Interviewer: The target is the BFN domain-containing protein from Oxalobacteraceae, and its sequence is: MSYSIQSIVALRGVFPCELPDALEVVELKGGVEMIPLGTIAREFHGIPFLPLTDEGDVELPSALTQLCTQIAMRGDFAYIEAEVFGGAGTQAYVLFSGGKAGSPIVANDAINYALQLLGVRTGKDSDEFESVGLGRHRETDSWLTHSPSIQIIEP
The starting binder, a 65-residue minibinder, reads: QSKQEQKDAIDAQLRELFSEQRELKEQLAVLLGGGSPAAIDEYQRRIPFIQRIIVPAQRARAALN

The predicted pose of the binder on its target:
Amino acid sequence: MSYSIQSIVALRGVFPCELPDALEVVELKGGVEMIPLGTIAREFHGIPFLPLTDEGDVELPSALTQLCTQIAMRGDFAYIEAEVFGGAGTQAYVLFSGGKAGSPIVANDAINYALQLLGVRTGKDSDEFESVGLGRHRETDSWLTHSPSIQIIEP
Amino acid sequence: QSKQEQKDAIDAQLRELFSEQRELKEQLAVLLGGGSPAAIDEYQRRIPFIQRIIVPAQRARAALN
Repeated sequence: MSYSIQSIVALRGVFPCELPDALEVVELKGGVEMIPLGTIAREFHGIPFLPLTDEGDVELPSALTQLCTQIAMRGDFAYIEAEVFGGAGTQAYVLFSGGKAGSPIVANDAINYALQLLGVRTGKDSDEFESVGLGRHRETDSWLTHSPSIQIIEP
Repeated sequence: QSKQEQKDAIDAQLRELFSEQRELKEQLAVLLGGGSPAAIDEYQRRIPFIQRIIVPAQRARAALN
């Protein structure tokens, strides 16, 4: 069972109404939104696939940093990525606060930490990833095809 | 966890990983025939990534023999 995501996430109200070309906002649960960085967005903006999962301490590529800083964000946001195969994998995030990128963090629970830092709240029986519904699709491009075409688990 | 249960768990993981690796290679072959540069980049990166998961699992399995 595989899972991958490459996106920018924030609380509702942070993303501006106008975005650079080839980007769109999709709604998550819990008052969270994201901008999936799918194949079209990566090709348009010159963004490599999952650049942080190779090794720790890798800086975010300049094209991705420039994209994230040129968007007129109204608050904190995070770049996130994950790739998982056979129950094993890697996650990473970069928090942007005050228009400035933090150090990349590579960790197994990187997405949960990023969502915590953005203020996502959970009940005792779920984590942040589950609470916002990031498992609804298993690949970044599946979020962009208007209707769900792939589920987390076979129907 | 017993030694046999550990073997069975790693064998199941390896079967899944080999299946996923085969699918990635098949998709890359299709993409090289006419896919977008960004899609090709994606699959060229995913294949080495899954190999970095497979090798330690194979070593762990061999250590149980």
Every structure and binding outcome we discuss was produced by a structure prediction model, and none was measured in a laboratory. The first candidate has arginine in place of Glu42 and methionine in place of Arg46. How does it fare?

Designer: A large predicted loss, so the starting design remains the incumbent. Both positions lie on the binder's second helix. Glu42 forms a salt bridge with the target's Arg42 and rests against its Phe49; Arg46 lies against Phe49 and Phe85 and pairs with Glu83. The candidate has no reliable modelled pose. Arginine facing arginine probably repels, and methionine cannot pair with Glu83, but the two effects can't be separated.

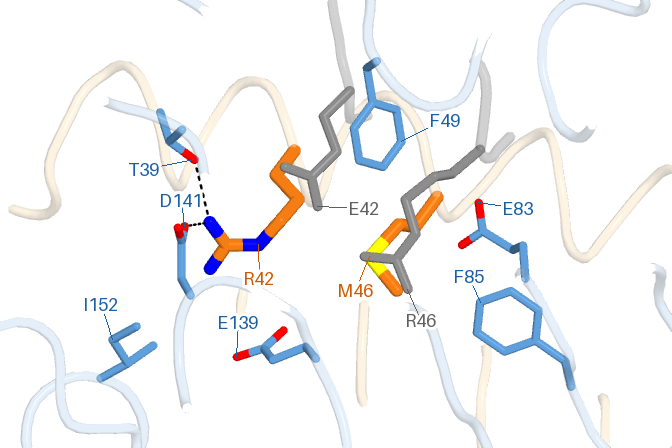
Arginine in place of Glu42 and methionine in place of Arg46, with the old side chains in gray, the new ones in orange and target residues including Phe49, Glu83 and Phe85 in blue. Throughout, dashed lines are the polar contacts of just the one model drawn; the discussion ignores those that don't recur across predictions.

Interviewer: Next, three replacements on that helix: phenylalanine in place of Asp41, methionine in place of Arg45 and alanine in place of Arg46.

Designer: Predicted affinity is far lower, and the incumbent stays. Asp41 hydrogen-bonds to the backbone of the target's Phe49, and Arg45 covers that same phenylalanine. No trustworthy arrangement emerges for the candidate. A likely factor is polarity: none of the three newcomers carries a charge, so the salt bridge from position 46 to Glu83 has no substitute.

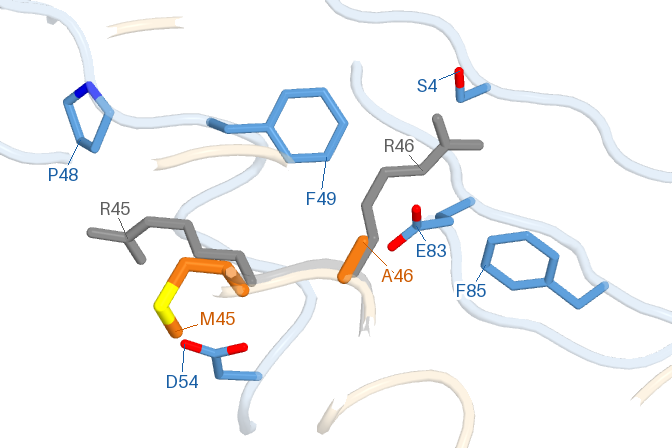
Alanine in place of Arg46 and methionine in place of Arg45, laid onto the earlier design's pose near the target's Phe49, Asp54, Glu83 and Phe85.

Interviewer: Now a single replacement: glutamine in place of Glu42.

Designer: This one is predicted to boost binding, and it becomes the incumbent. Glutamine still lies against the target's Phe49, and it exchanges the salt bridge with Arg42 for a hydrogen bond. Polarity is kept while the charge goes. The contacts don't show why that should be better, only that the site accepts it.

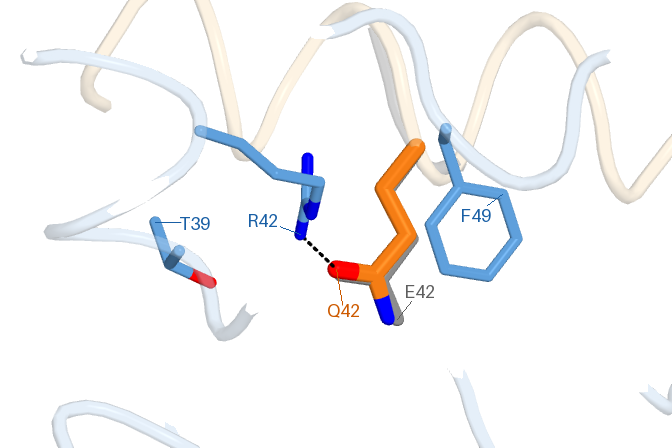
Glutamine in place of Glu42, beside the target's Thr39, Arg42 and Phe49.

Interviewer: With Gln42 carried forward, the next candidate has serine in place of Glu16, phenylalanine in place of Leu17 and serine in place of Arg45.

Designer: It is predicted to be severely damaging, so the incumbent holds. On the first helix, Glu16 hydrogen-bonds to the backbone of the target's Met1, and Leu17 packs against Phe85 and Gly86. On the second, Arg45 covers Phe49. The model can't place this candidate with confidence. Serine is much smaller than either residue it replaces, which may cost contact at both ends, though the phenylalanine could equally be at fault.

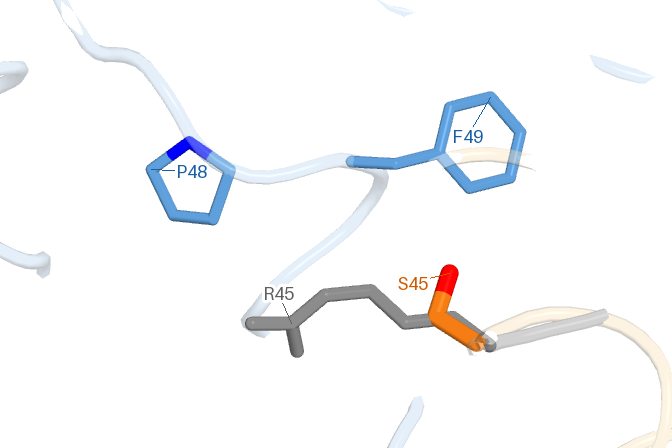
Serine in place of Arg45, laid onto the earlier design's pose near the target's Pro48 and Phe49.

Interviewer: What about lysine in place of Glu20, alone?

Designer: The modelled interaction gets much weaker, and the incumbent is unchanged. Glu20, on the first helix, hydrogen-bonds to the backbone of the target's Ser2 and Gly86 and touches Phe85. With lysine there, the predicted pose is no longer dependable. The replacement reverses the charge, which may undo those hydrogen bonds in this background.

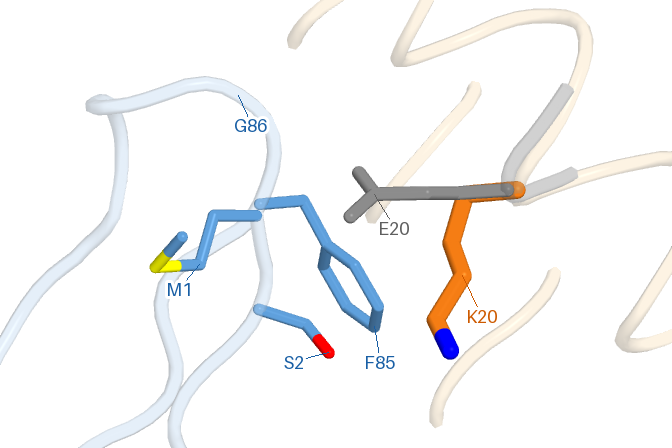
Lysine in place of Glu20, laid onto the earlier design's pose near the target's Met1, Ser2, Phe85 and Gly86.

Interviewer: Then tyrosine in place of Leu31 and leucine in place of Phe49 of the binder.

Designer: Another large predicted loss; the incumbent stands. Leu31, at the end of the first helix, has no steady contact with the target. The binder's Phe49, on the second helix, packs against the target's Glu83, Phe85, Gly89 and Thr90. The candidate yields no secure pose. Leucine is greasy but lacks an aromatic ring, so it may cover that surface less well, yet the tyrosine is not ruled out as the cause.

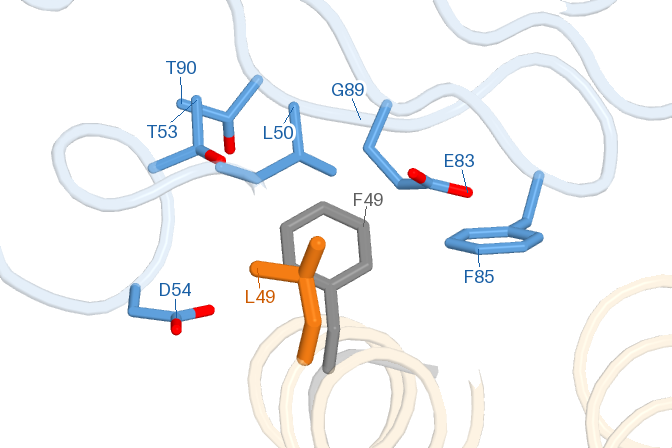
Leucine in place of the binder's Phe49, near the target's Thr53, Glu83, Phe85 and Thr90.

Interviewer: The next one has methionine in place of Gln13, histidine in place of Arg46 and methionine in place of Ile53.

Designer: Predicted binding falls sharply, and nothing is carried forward. Gln13 hydrogen-bonds to the backbone of the target's Gly86, Arg46 pairs with Glu83, and Ile53 packs on Phe85 and Ala88. All of those contacts lack a confident replacement. Methionine's side chain can't readily stand in for glutamine's hydrogen bond, which may contribute to a loss shared among three changes.

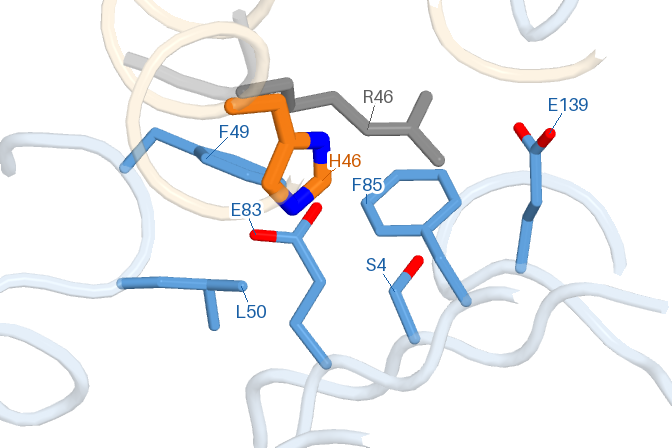
Histidine in place of Arg46, laid onto the earlier design's pose near the target's Phe49, Glu83, Phe85 and Glu139.

Interviewer: And valine in place of Leu24, threonine in place of Val30 and phenylalanine in place of Leu31?

Designer: Much lower predicted affinity, so the incumbent remains. Of the three, all on the first helix, only Leu24 steadily touches the target, packing on Phe85. The candidate's placement is uncertain. Valine is smaller and may fill less space against that ring, but the other two could instead disturb the binder itself.

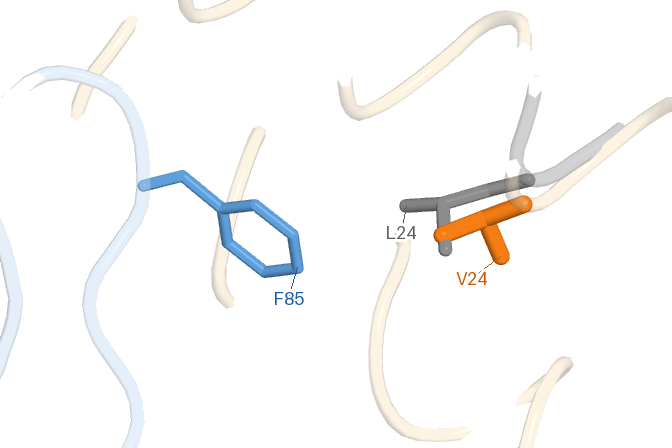
Valine in place of Leu24, laid onto the earlier design's pose beside the target's Phe85.

Interviewer: Now three lysines together, in place of Glu20, Gln27 and the binder's Phe49.

Designer: A predicted gain, and all three join Gln42 in the new incumbent. Lys20 packs on the target's Ser2 and Phe85 and forms a salt bridge with Glu139. Lys27 makes only slight contact with Ser149 and Ile150. Lys49 still lies along Glu83 and Phe85, and adds hydrogen bonds to Thr53, through both its backbone and side chain. Positive charge plausibly suits this acidic neighborhood. Lysine at position 20 loses when tried alone, so its value seems to depend on its companions, and no single lysine earns the credit.

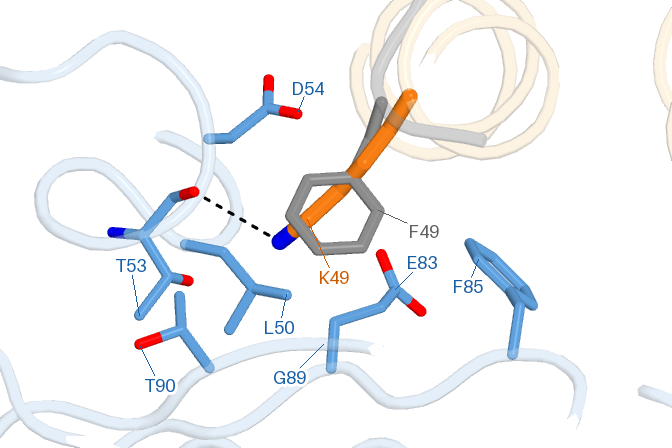
Lysine in place of the binder's Phe49, near the target's Thr53, Asp54, Glu83 and Phe85.

Interviewer: From there, glutamate in place of Gln42, glutamine in place of Lys49 and valine in place of Ile53.

Designer: That is predicted to diminish binding greatly, leaving the incumbent as it was. Gln42's hydrogen bond to the target's Arg42, Lys49's bonds to Thr53 and Ile53's packing on Phe85 and Ala88 are all without a reliable successor. Losing the positive charge near Glu83 may matter, but the three effects are entangled.

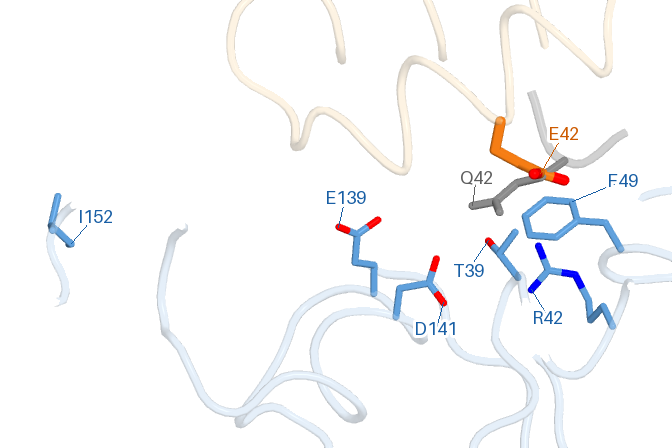
Glutamate in place of Gln42, near the target's Thr39, Arg42, Phe49 and Glu139.

Interviewer: Next come phenylalanine in place of Glu16, asparagine in place of Arg46 and tyrosine in place of Lys49.

Designer: Again a large predicted loss, and the incumbent is kept. Arg46 now pairs with both Glu83 and Glu139 of the target, while Glu16 holds the backbone of Met1. The model finds no convincing pose for the candidate. All three replacements remove a charge, a plausible shared weakness, though not a proven one.

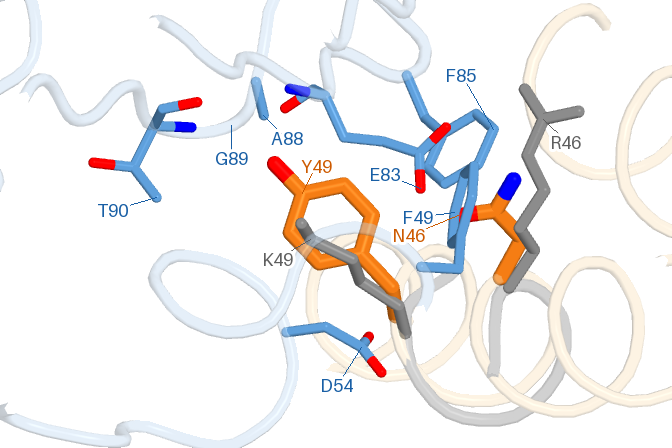
Tyrosine in place of Lys49 and asparagine in place of Arg46, laid onto the earlier design's pose near the target's Phe49, Asp54, Glu83 and Phe85.

Interviewer: How about aspartate in place of Glu16 with tyrosine in place of Ala39?

Designer: Far weaker in prediction, so neither is adopted, although here the pose can be read. Aspartate, one carbon shorter, only grazes the target's Met1 and no longer bonds to its backbone. Tyr39 gains packing on Thr39, but nearby Pro37 loses Glu43, and Ala38 loses its contacts with Arg42. The tyrosine's bulk may be shifting its neighbors; the extra contact clearly doesn't compensate.

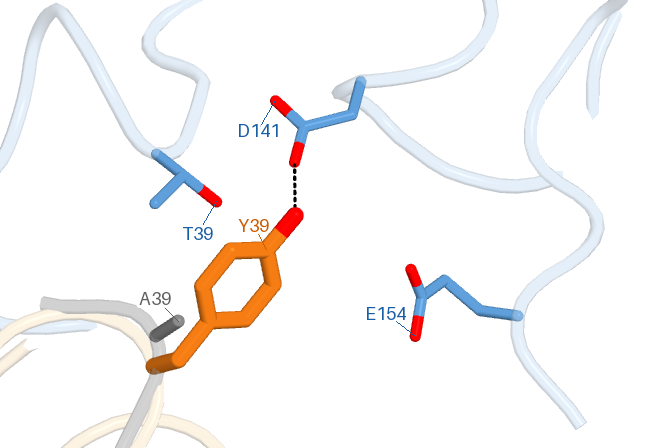
Tyrosine in place of Ala39, near the target's Thr39, Asp141 and Glu154.

Interviewer: Then methionine in place of Gln1 and lysine in place of Pro56.

Designer: Predicted affinity is higher, and both replacements enter the incumbent. Neither position steadily touches the target before or after, so the contacts don't explain the gain. Pro56 sits in the second helix, where proline is usually a poor fit, so lysine may help the binder's own fold. The pair was not separated.

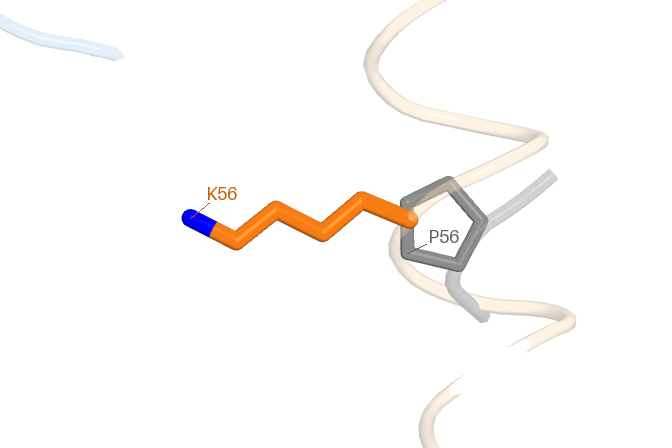
Lysine in place of Pro56, with no target residue close enough to be drawn.

Interviewer: Isoleucine in place of Gln13, glutamine in place of Ala38 and valine in place of Arg46?

Designer: Strongly damaging, by prediction; the incumbent stays put. Ala38 packs on the target's Arg42 and Glu43 and hydrogen-bonds to them through its own backbone. Gln13 and Arg46 hold Gly86 and the acidic pair Glu83 and Glu139. No sound pose survives. Valine can't offer Arg46's charge, a probable but unisolated cause.

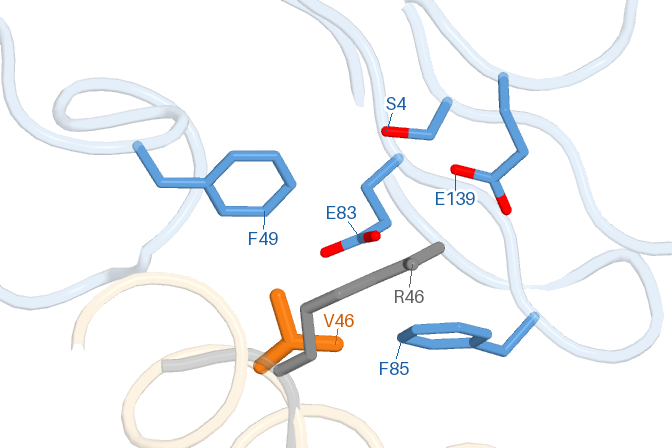
Valine in place of Arg46, laid onto the earlier design's pose near the target's Phe49, Glu83, Phe85 and Glu139.

Interviewer: And lysine in place of Glu16, valine in place of Ala38 and lysine in place of Arg46?

Designer: The predicted loss is large once more, with no change of incumbent and no dependable pose. Lysine preserves the positive charge at position 46, so a missing charge there can't be the reason. At position 16, however, the charge is reversed, which may disrupt the hydrogen bond to the target's Met1. Val38 is a third suspect.

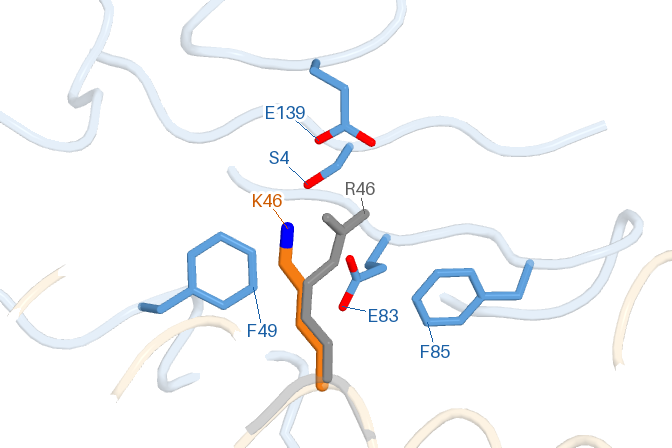
Lysine in place of Arg46, laid onto the earlier design's pose near the target's Phe49, Glu83, Phe85 and Glu139.

Interviewer: A single replacement now: glutamate in place of Asp41.

Designer: It is predicted to be tolerated, with binding about the same, so the incumbent keeps Asp41. Glutamate retains the hydrogen bond to the backbone of the target's Phe49 and adds a salt bridge with Arg42 and packing on Pro48. Meanwhile Lys49 loses a hydrogen bond to Thr53. The same charge on a longer side chain seems to give a roughly even trade.

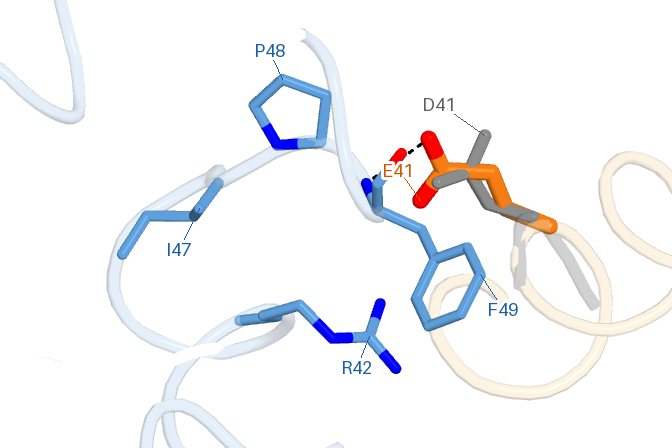
Glutamate in place of Asp41, near the target's Arg42, Ile47, Pro48 and Phe49.

Interviewer: And methionine in place of Ile50?

Designer: Much weaker predicted binding, and the incumbent is unchanged. Met50 still packs on the target's Phe85, but neighboring Lys49 loses its packing on Glu83 and Phe85. Methionine's longer, more flexible side chain may unsettle that neighbor. Both residues are greasy, so greasiness alone doesn't satisfy this position.

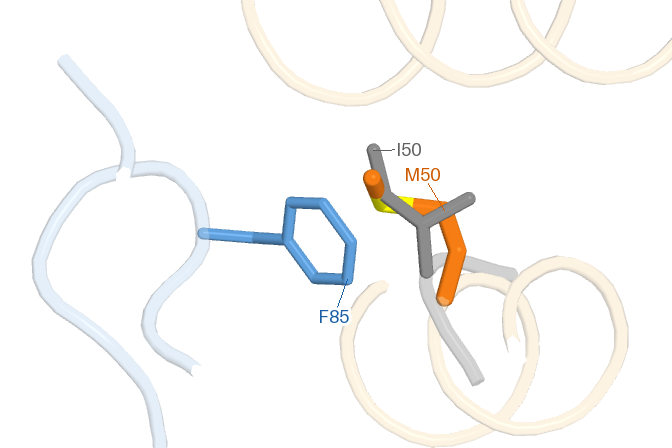
Methionine in place of Ile50, beside the target's Phe85.

Interviewer: That was the last candidate. Which design ends up best?

Designer: The incumbent carrying Met1, Lys20, Lys27, Gln42, Lys49 and Lys56, predicted to bind far better than the start: MSKQEQKDAIDAQLRELFSKQRELKEKLAVLLGGGSPAAIDQYQRRIPKIQRIIVKAQRARAALN

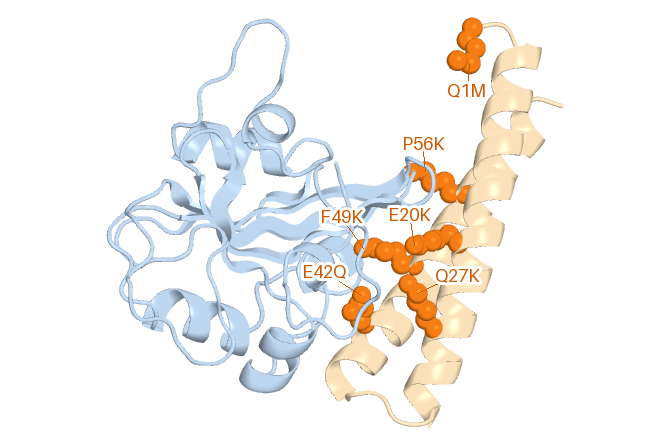
The whole final complex, with the target in pale blue, the binder in pale orange and the side chains that differ from the start as orange spheres.

Interviewer: So what does this target want from a binder?

Designer: The predictions favor two helices closing around the target's Phe85, with greasy Leu17, Leu24, Ile50 and Ile53 against it. Keep Ile50: methionine there loses on its own. Changes at the other three lose only in combinations, so the case for them is softer.

Around that core, the predictions favor matched polarity. Arg46 faces Glu83 and Glu139, and all six substitutes, lysine included, appear in losing candidates, always with company. Lys49 suits the same acidic edge, as part of a winning trio. Lys20 belongs to that trio too, but loses alone in an earlier background, so context matters.

Near the target's Arg42 and Phe49, glutamine at position 42 beats glutamate in a direct comparison, and position 41 accepts either acid. Gln13 and Glu16 hold the target's backbone at Gly86 and Met1; every candidate that changes them loses, though never through one change alone. Small Ala38 and Ala39 also look best left small, with the same caution.

What to avoid, then, is trading charged or hydrogen-bonding side chains for greasy ones at the rim, or assuming that an added contact means a better binder. The gain with Met1 and Lys56 shows that predicted improvement can also come from positions that never touch the target.